Nanobody mutations at the interface with a YcfA family protein

An arginine projects from a helix of the target, a YcfA family protein, and meets tyrosine, leucine and glutamate side chains of the starting binder, a 120-residue nanobody. All structures and binding changes described here come from computational assessment of predicted interfaces, and none is measured.

Target sequence: MPAWKAIKWRELVIFLKEAGFEGPYSGGKHQYLVKGELKLTIPNPHEADISIGLLSKILKQAHISRDEWEKL

Starting design: EVQLVESGGGLVQPGGSLRLSCTTSTSVLSFSLMGWYRQAPGKQRELVASIWRDGTTIYADSMKGRFTISRDNARNTVFLEMNNLTTEDTAVYYCNAYLLIAPGRLQEYWGQGTQVTVSS

Here is the predicted structure of the unmutated complex.
Amino acid sequence: MPAWKAIKWRELVIFLKEAGFEGPYSGGKHQYLVKGELKLTIPNPHEADISIGLLSKILKQAHISRDEWEKL
Amino acid sequence: EVQLVESGGGLVQPGGSLRLSCTTSTSVLSFSLMGWYRQAPGKQRELVASIWRDGTTIYADSMKGRFTISRDNARNTVFLEMNNLTTEDTAVYYCNAYLLIAPGRLQEYWGQGTQVTVSS
Repeated sequence: MPAWKAIKWRELVIFLKEAGFEGPYSGGKHQYLVKGELKLTIPNPHEADISIGLLSKILKQAHISRDEWEKL
Repeated sequence: EVQLVESGGGLVQPGGSLRLSCTTSTSVLSFSLMGWYRQAPGKQRELVASIWRDGTTIYADSMKGRFTISRDNARNTVFLEMNNLTTEDTAVYYCNAYLLIAPGRLQEYWGQGTQVTVSS
């Protein structure tokens, strides 16, 4: 299960795609994923981990609860 | 057991082109993500290009328009086509892949690397 902690950018995107998002797509200076009408802005690719604080904000915007995240 | 084997590196003149191959021991479509990274002497390893299972590709900004990632599913191979090479592209190039081995569990794999040298 993806843990509720800092995560690599590529791992975040892999698990979001497992949750039904498509992408990533480039929107100029930002990347985004889509699921139906929802557009989810995410950071650009990098080697540094995505902090748990940023992860929490992204999952909130994606309408993914902590319980749903940990069950992916 | 999953293995990634890079080939196609070598010496090339500035302005030249080179195609790298990464052959896998399993179907390339079994991986959630495959990609190419490079590491130049004295520098940190950096992303070059990635290809997702659904065919979506991502490139590092510095590689845009010069490099192309692609795959041949029948041959279990991912390619990196590199054009207009400069000495700044000299590095060891690594193939990387992620396999979802169970719900919520990713396994990361790396190849051994292939040297690309662009000499003036």

Residues are numbered sequentially along each chain, not by an antibody scheme. The arginine, target R10, hydrogen-bonds to binder Y37 and Y98, lies against binder L33 and forms a salt bridge with binder E108, which also pairs with target K8. Of the binder's three variable loops, CDR1 touches target I14, CDR2 places W52 between the helix and target P24, and CDR3 runs across target E11, F15 and E18. Each mutant is made from, and compared with, the best binder so far, called the working design.

Mutant 1. The G104T variant's predicted affinity for the target decreases. In CDR3, G104 forms backbone hydrogen bonds with target M1 and L72, the two ends of that chain, whereas the threonine mutant cannot be placed with confidence. Glycine may allow a loop shape that a branched side chain resists. The starting design is kept.

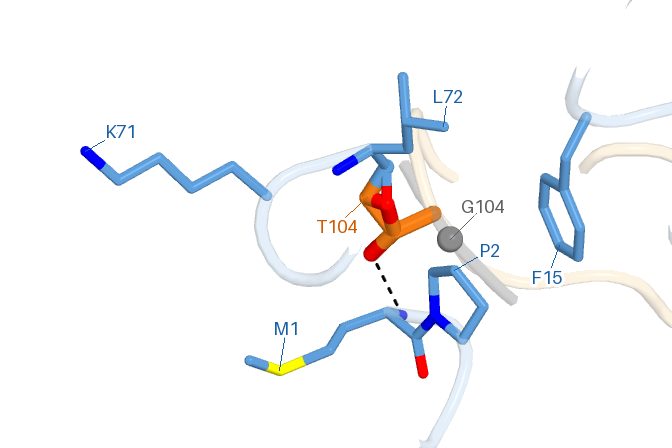
G104T near target M1, F15 and L72, with the old side chain gray, the new one orange and target residues blue. Only one of the repeated predictions is pictured each time, with dashes for its possible hydrogen bonds; a bond that most other predictions lack is treated as absent in the text.

Mutant 2. With L33F+Y98D+L100G, the binder is predicted to grip the target better. Binder D98 replaces the tyrosine's hydrogen bond to target R10 with a salt bridge, giving up contact with target E11 and I14. Binder F33 stays against target R10 but leaves I14, and G100 loses the leucine's contact with target E18. Elsewhere, binder L47, W52 and I58 gain contacts with target P45, R10 and Q31, respectively, while binder G104 releases target L72 and binder L106 leaves target I14 and F15. Surrounding the arginine with negative charge and aromatic rings plausibly outweighs the losses, although no single mutation can be credited. This mutant becomes the working design.

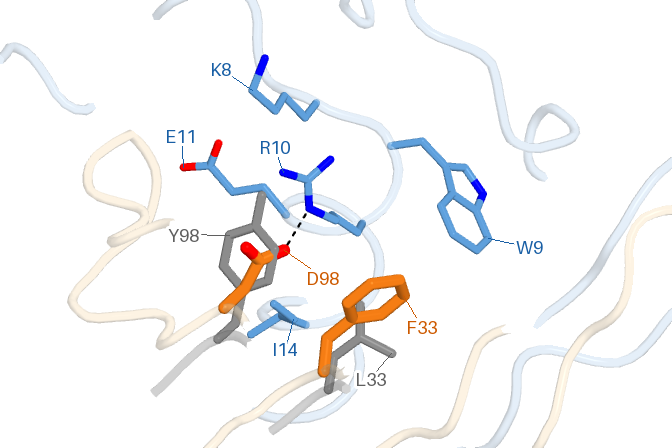
Y98D and L33F with target R10, E11 and I14.

Mutant 3. According to the prediction, F33L+W52L+G100R makes the binder worse at holding the target. Binder W52 spans target W9, R10, V13, I14, K17 and P24, of which the smaller leucine reaches only K17. Binder L33 regains target I14, and R100 adds a salt bridge to target E18 and a hydrogen bond to the backbone of target L72. Meanwhile, binder P103 comes away from target F15 and W69. The new polar bonds apparently do not repay the lost nonpolar packing, and the mutations are dropped.

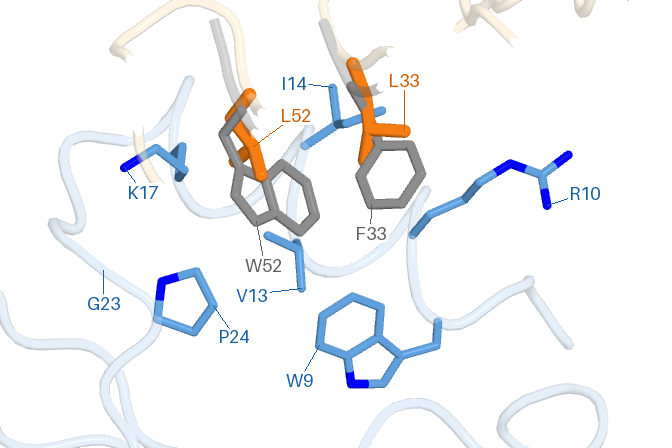
W52L and F33L with target W9, R10, V13, I14, K17 and P24.

Mutant 4. Once G104A+R105K+E108D is introduced, the modelled interaction weakens greatly. In the working design, the backbone of binder G104 and R105 hydrogen-bonds to target E11, and binder E108 pairs with target K8 and R10. No reliable binding arrangement emerges for the mutant. Although each change is chemically conservative, alanine may restrict the loop and aspartate may be too short to reach both positive charges. The working design stands.

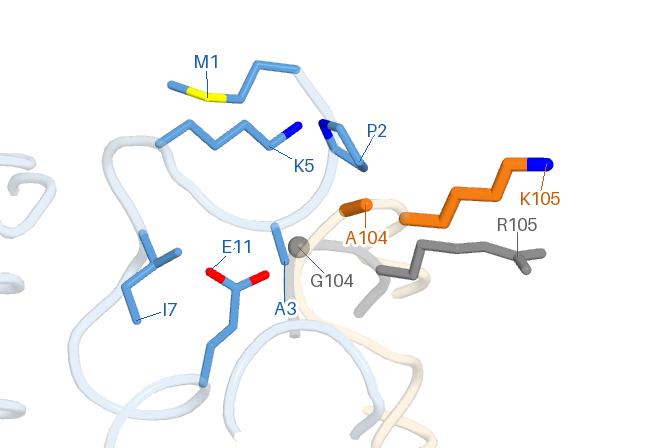
G104A and R105K near target K5, I7 and E11.

Mutant 5. In the presence of F33N+I58T+P103E, computed binding appears sharply diminished. Beforehand, binder F33 rests on target R10, binder I58 on target P24, Y25 and Q31, and binder P103 on target F15, W69 and L72. All three replacements are more polar, and a charged glutamate seems particularly ill suited to the last of these patches. The mutant's position on the target is uncertain, so this remains an inference. Nothing is carried forward.

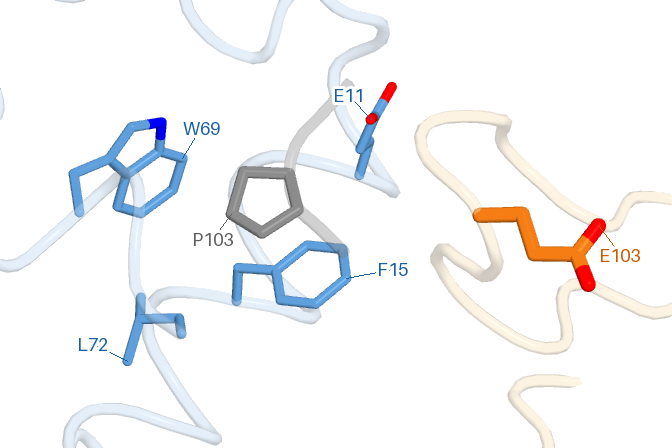
P103E laid onto the earlier design's pose, beside target F15, W69 and L72.

Mutant 6. The N96E+R105S+E108Y variant's predicted affinity falls steeply. Binder N96 only grazes target R10, and binder R105 engages target E11 through its backbone, but E108 uses its charge to pair with target K8 and R10. Tyrosine cannot form those salt bridges, and a new acid at binder position 96 apparently does not compensate. There is no dependable model of the new contacts, and the mutant is set aside.

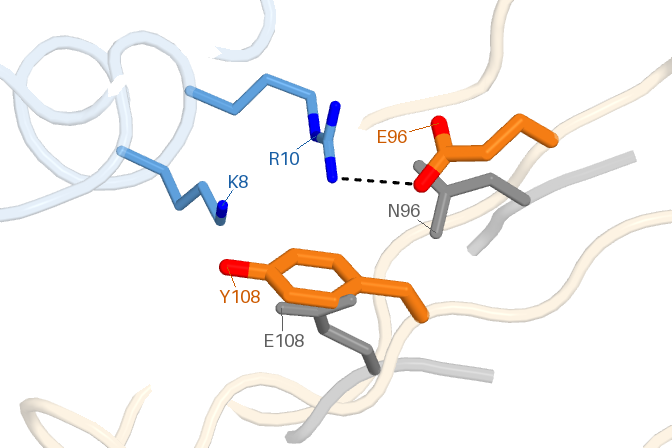
E108Y and N96E with target K8 and R10.

Mutant 7. With D98Q+G100I+P103F, the binder is expected to grip the target far worse. Glutamine removes the charge that binder D98 presents to target R10. The other mutations add bulk where CDR3 approaches target I14, F15 and W69. Either lost charge pairing or crowding could be responsible, and the predicted complex is too uncertain to distinguish them. The working design is unchanged.

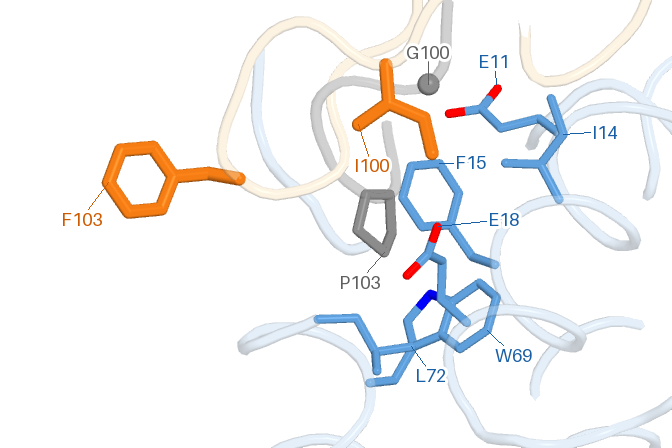
P103F and G100I laid onto the earlier design's pose, near target I14, F15, W69 and L72.

Mutant 8. The prediction is that D54M+P103L+E108M leaves the binder much worse at holding the target. Uncharged methionines cannot sustain the salt bridges from binder D54 to target K17 or from binder E108 to target K8 and R10. Leucine keeps binder position 103 nonpolar but lacks the proline ring that constrains the loop. These effects may combine, though no convincing bound structure is available to show it. The mutant is discarded.

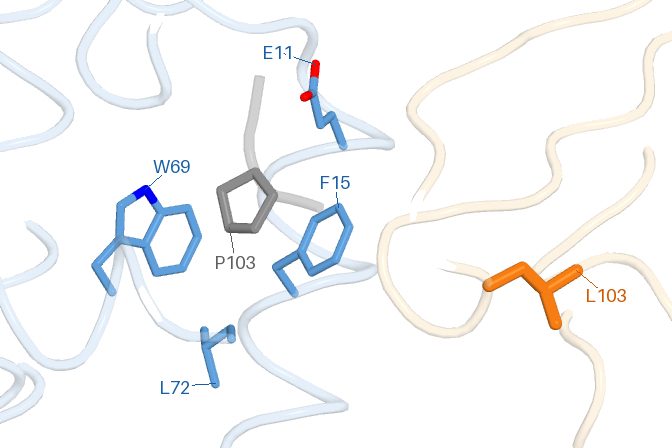
P103L laid onto the earlier design's pose, with target E11, F15, W69 and L72.

Mutant 9. Once F33Y+D98G+A102G is introduced, the computed interaction becomes far weaker. Binder F33 and D98 both contact target R10 in the working design, while binder A102 only brushes target E11, F15 and L72. The mutant has no well-defined placement. Losing the aspartate's salt bridge is a reasonable explanation, but the added hydroxyl and a more flexible CDR3 may also matter. None of these mutations is retained.

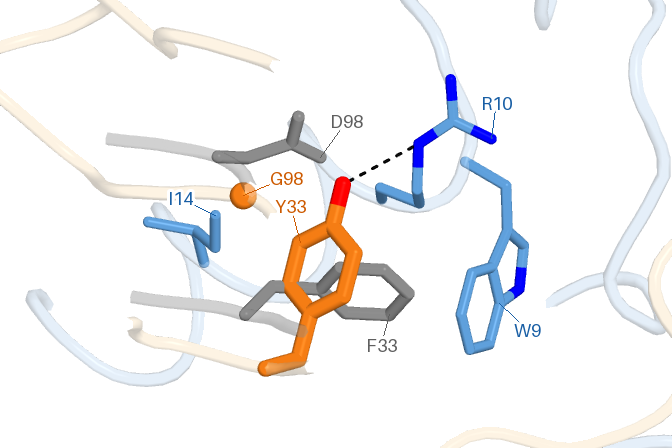
F33Y and D98G beside target W9, R10 and I14.

Mutant 10. In the presence of L106F, predicted binding appears greatly reduced. The leucine in CDR3 lies against target R10 and E11, and with phenylalanine the complex can no longer be modelled confidently. Because this mutation is made alone, the loss belongs to it. A larger, rigid ring probably fits poorly so close to the helix, and leucine stays.

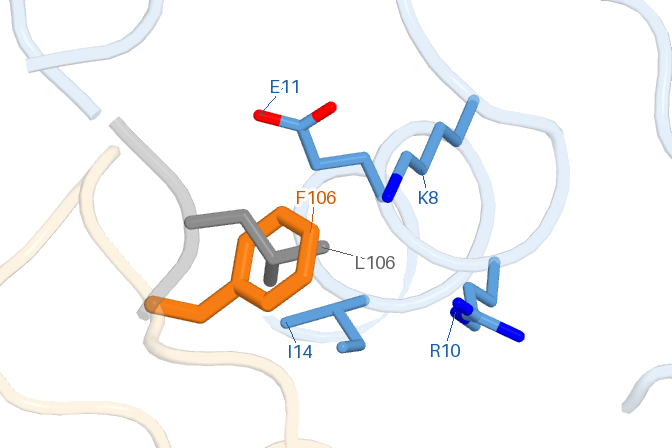
L106F with target K8, R10, E11 and I14.

Mutant 11. The R53L+D98T+P103L variant's computed affinity drops by a large margin. Binder R53 has only marginal contact with target E18 in the working design, whereas binder D98 pairs with target R10 and binder P103 covers target F15, W69 and L72. The latter two positions are thus the likelier sources of the loss, although the mutant's own contacts are unresolved. The working design is kept.

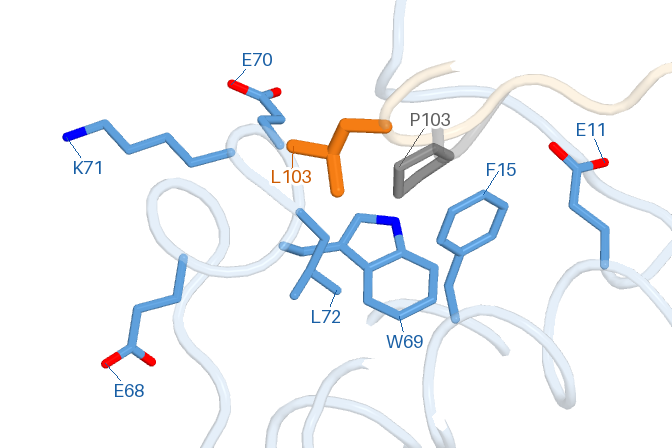
P103L laid onto the earlier design's pose, near target F15, W69, K71 and L72.

Mutant 12. With T56V, the binder is predicted to grip the target about as well as before. Valine resembles threonine in shape and makes the same contacts from CDR2 to target G23 and P24, which suggests that the hydroxyl contributes little. Binder L106 loses contact with target R10 at no evident net cost. Threonine is retained.

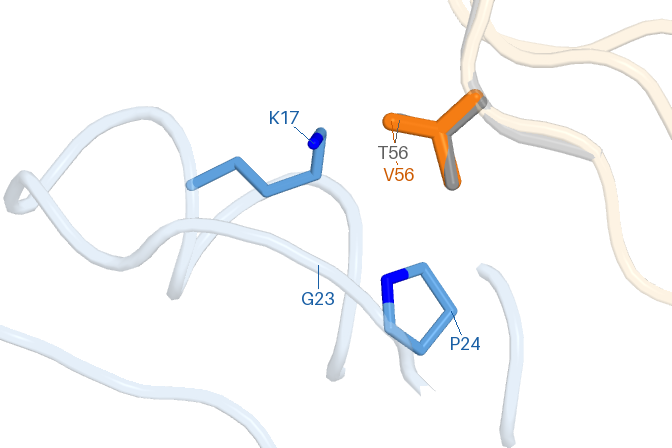
T56V beside target K17, G23 and P24.

Mutant 13. According to the prediction, I58G makes the binder far better at holding the target. The isoleucine in CDR2 touches target P24, Y25 and Q31, while glycine makes no lasting contact. Binder F33 gains target I14, and binder L106 loses target R10. These contacts do not explain so large a gain. One possibility is that removing the side chain lets the binder settle more comfortably against the helix. I58G joins the working design.

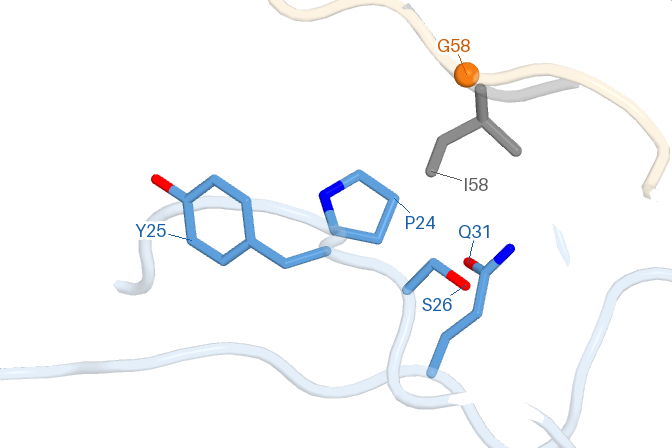
I58G with target P24, Y25, S26 and Q31.

Mutant 14. Once W52Y+P103V+G104D is introduced, the predicted interaction weakens severely. Tyrosine offers less surface than binder W52 spreads across the target helix. The other mutations alter the CDR3 segment where P103 meets target F15, W69 and L72 and where the G104 backbone now hydrogen-bonds to target K5 and E11. Both packing and loop shape may suffer, but the mutant yields no trustworthy structure and is not adopted.

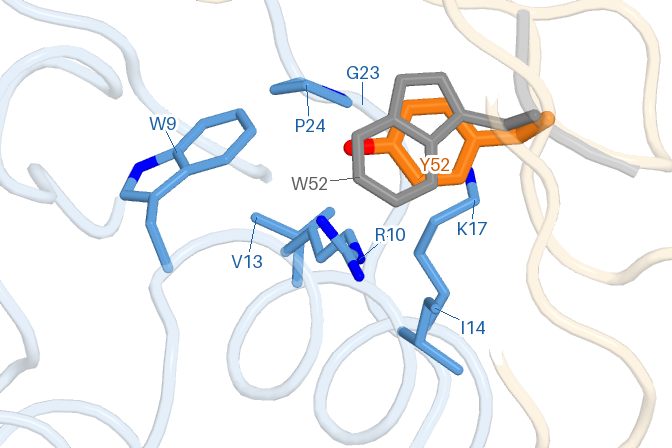
W52Y with target W9, R10, V13, I14, K17 and P24.

Mutant 15. In the presence of F33Q, modelled binding appears much diminished. The phenylalanine in CDR1 lies against target R10 and I14, and the glutamine mutant finds no clear orientation on the target. Leucine reaches the same residues in earlier designs, so the position seems to need nonpolar surface, which an amide supplies poorly. This also fits the result for the mutant containing F33N. Phenylalanine stays.

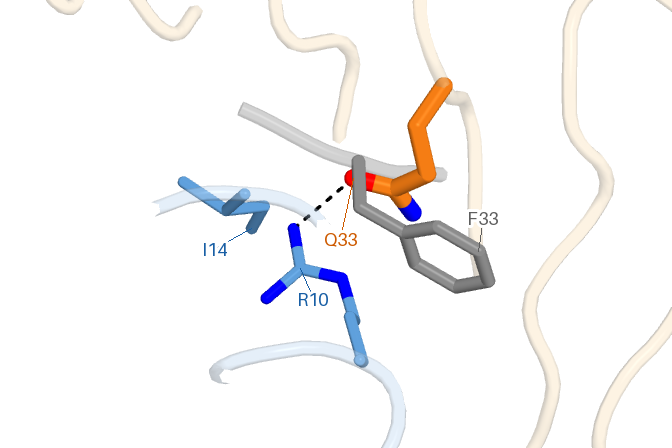
F33Q beside target R10 and I14.

Mutant 16. The G100Y variant's predicted affinity decreases sharply. Binder G100 only skims target I14 and F15, whereas tyrosine presses against target F15 and E18. Binder D98 and L106 also gain target I14. However, binder P103 leaves target F15 and W69, and binder G104 trades its hydrogen bond with target K5 for one with target L72. The same proline contacts disappear in the mutant containing G100R, suggesting that a large side chain here pushes CDR3 out of a more favorable position. Glycine is kept.

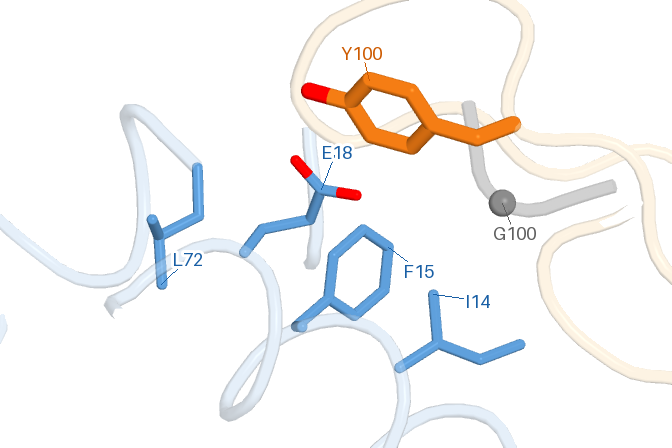
G100Y with target I14, F15, E18 and L72.

The best design overall is mutant 13, which carries L33F+I58G+Y98D+L100G. It is predicted to bind far better than the starting design, with moderate confidence in its modelled interface.

Final design: EVQLVESGGGLVQPGGSLRLSCTTSTSVLSFSFMGWYRQAPGKQRELVASIWRDGTTGYADSMKGRFTISRDNARNTVFLEMNNLTTEDTAVYYCNADLGIAPGRLQEYWGQGTQVTVSS

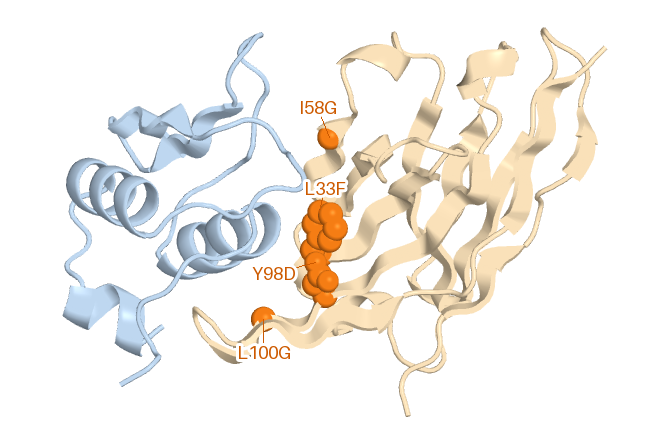
The whole final complex, with the target pale blue, the binder pale orange and the side chains that differ from the start as orange spheres.

The predictions favor a binder that surrounds target R10 with acidic and aromatic side chains: D98 and E108 for salt bridges, Y37 for a hydrogen bond, and a nonpolar F33 that also reaches target I14. In CDR2, they favor the broad ring of W52 across the helix, accompanied in the final model by binder D54 paired with target K17 and binder R53 with target E18. In CDR3, the preferred arrangement has glycine at 100, proline at 103 against target F15, W69 and L72, and glycine at 104 with its backbone bonded to target K5 and E11. Binder position 58 does much better with glycine than isoleucine, while position 56 accepts threonine or valine.

Single mutations argue against glutamine at binder position 33, tyrosine at 100, threonine at 104 and phenylalanine at 106. The predictions also disfavor removing the binder's interface acids, shrinking W52 or replacing P103, though that evidence comes only from combined mutations. Extra contact is not by itself an advantage on this target, and added bulk is best avoided where it could displace a loop that already fits.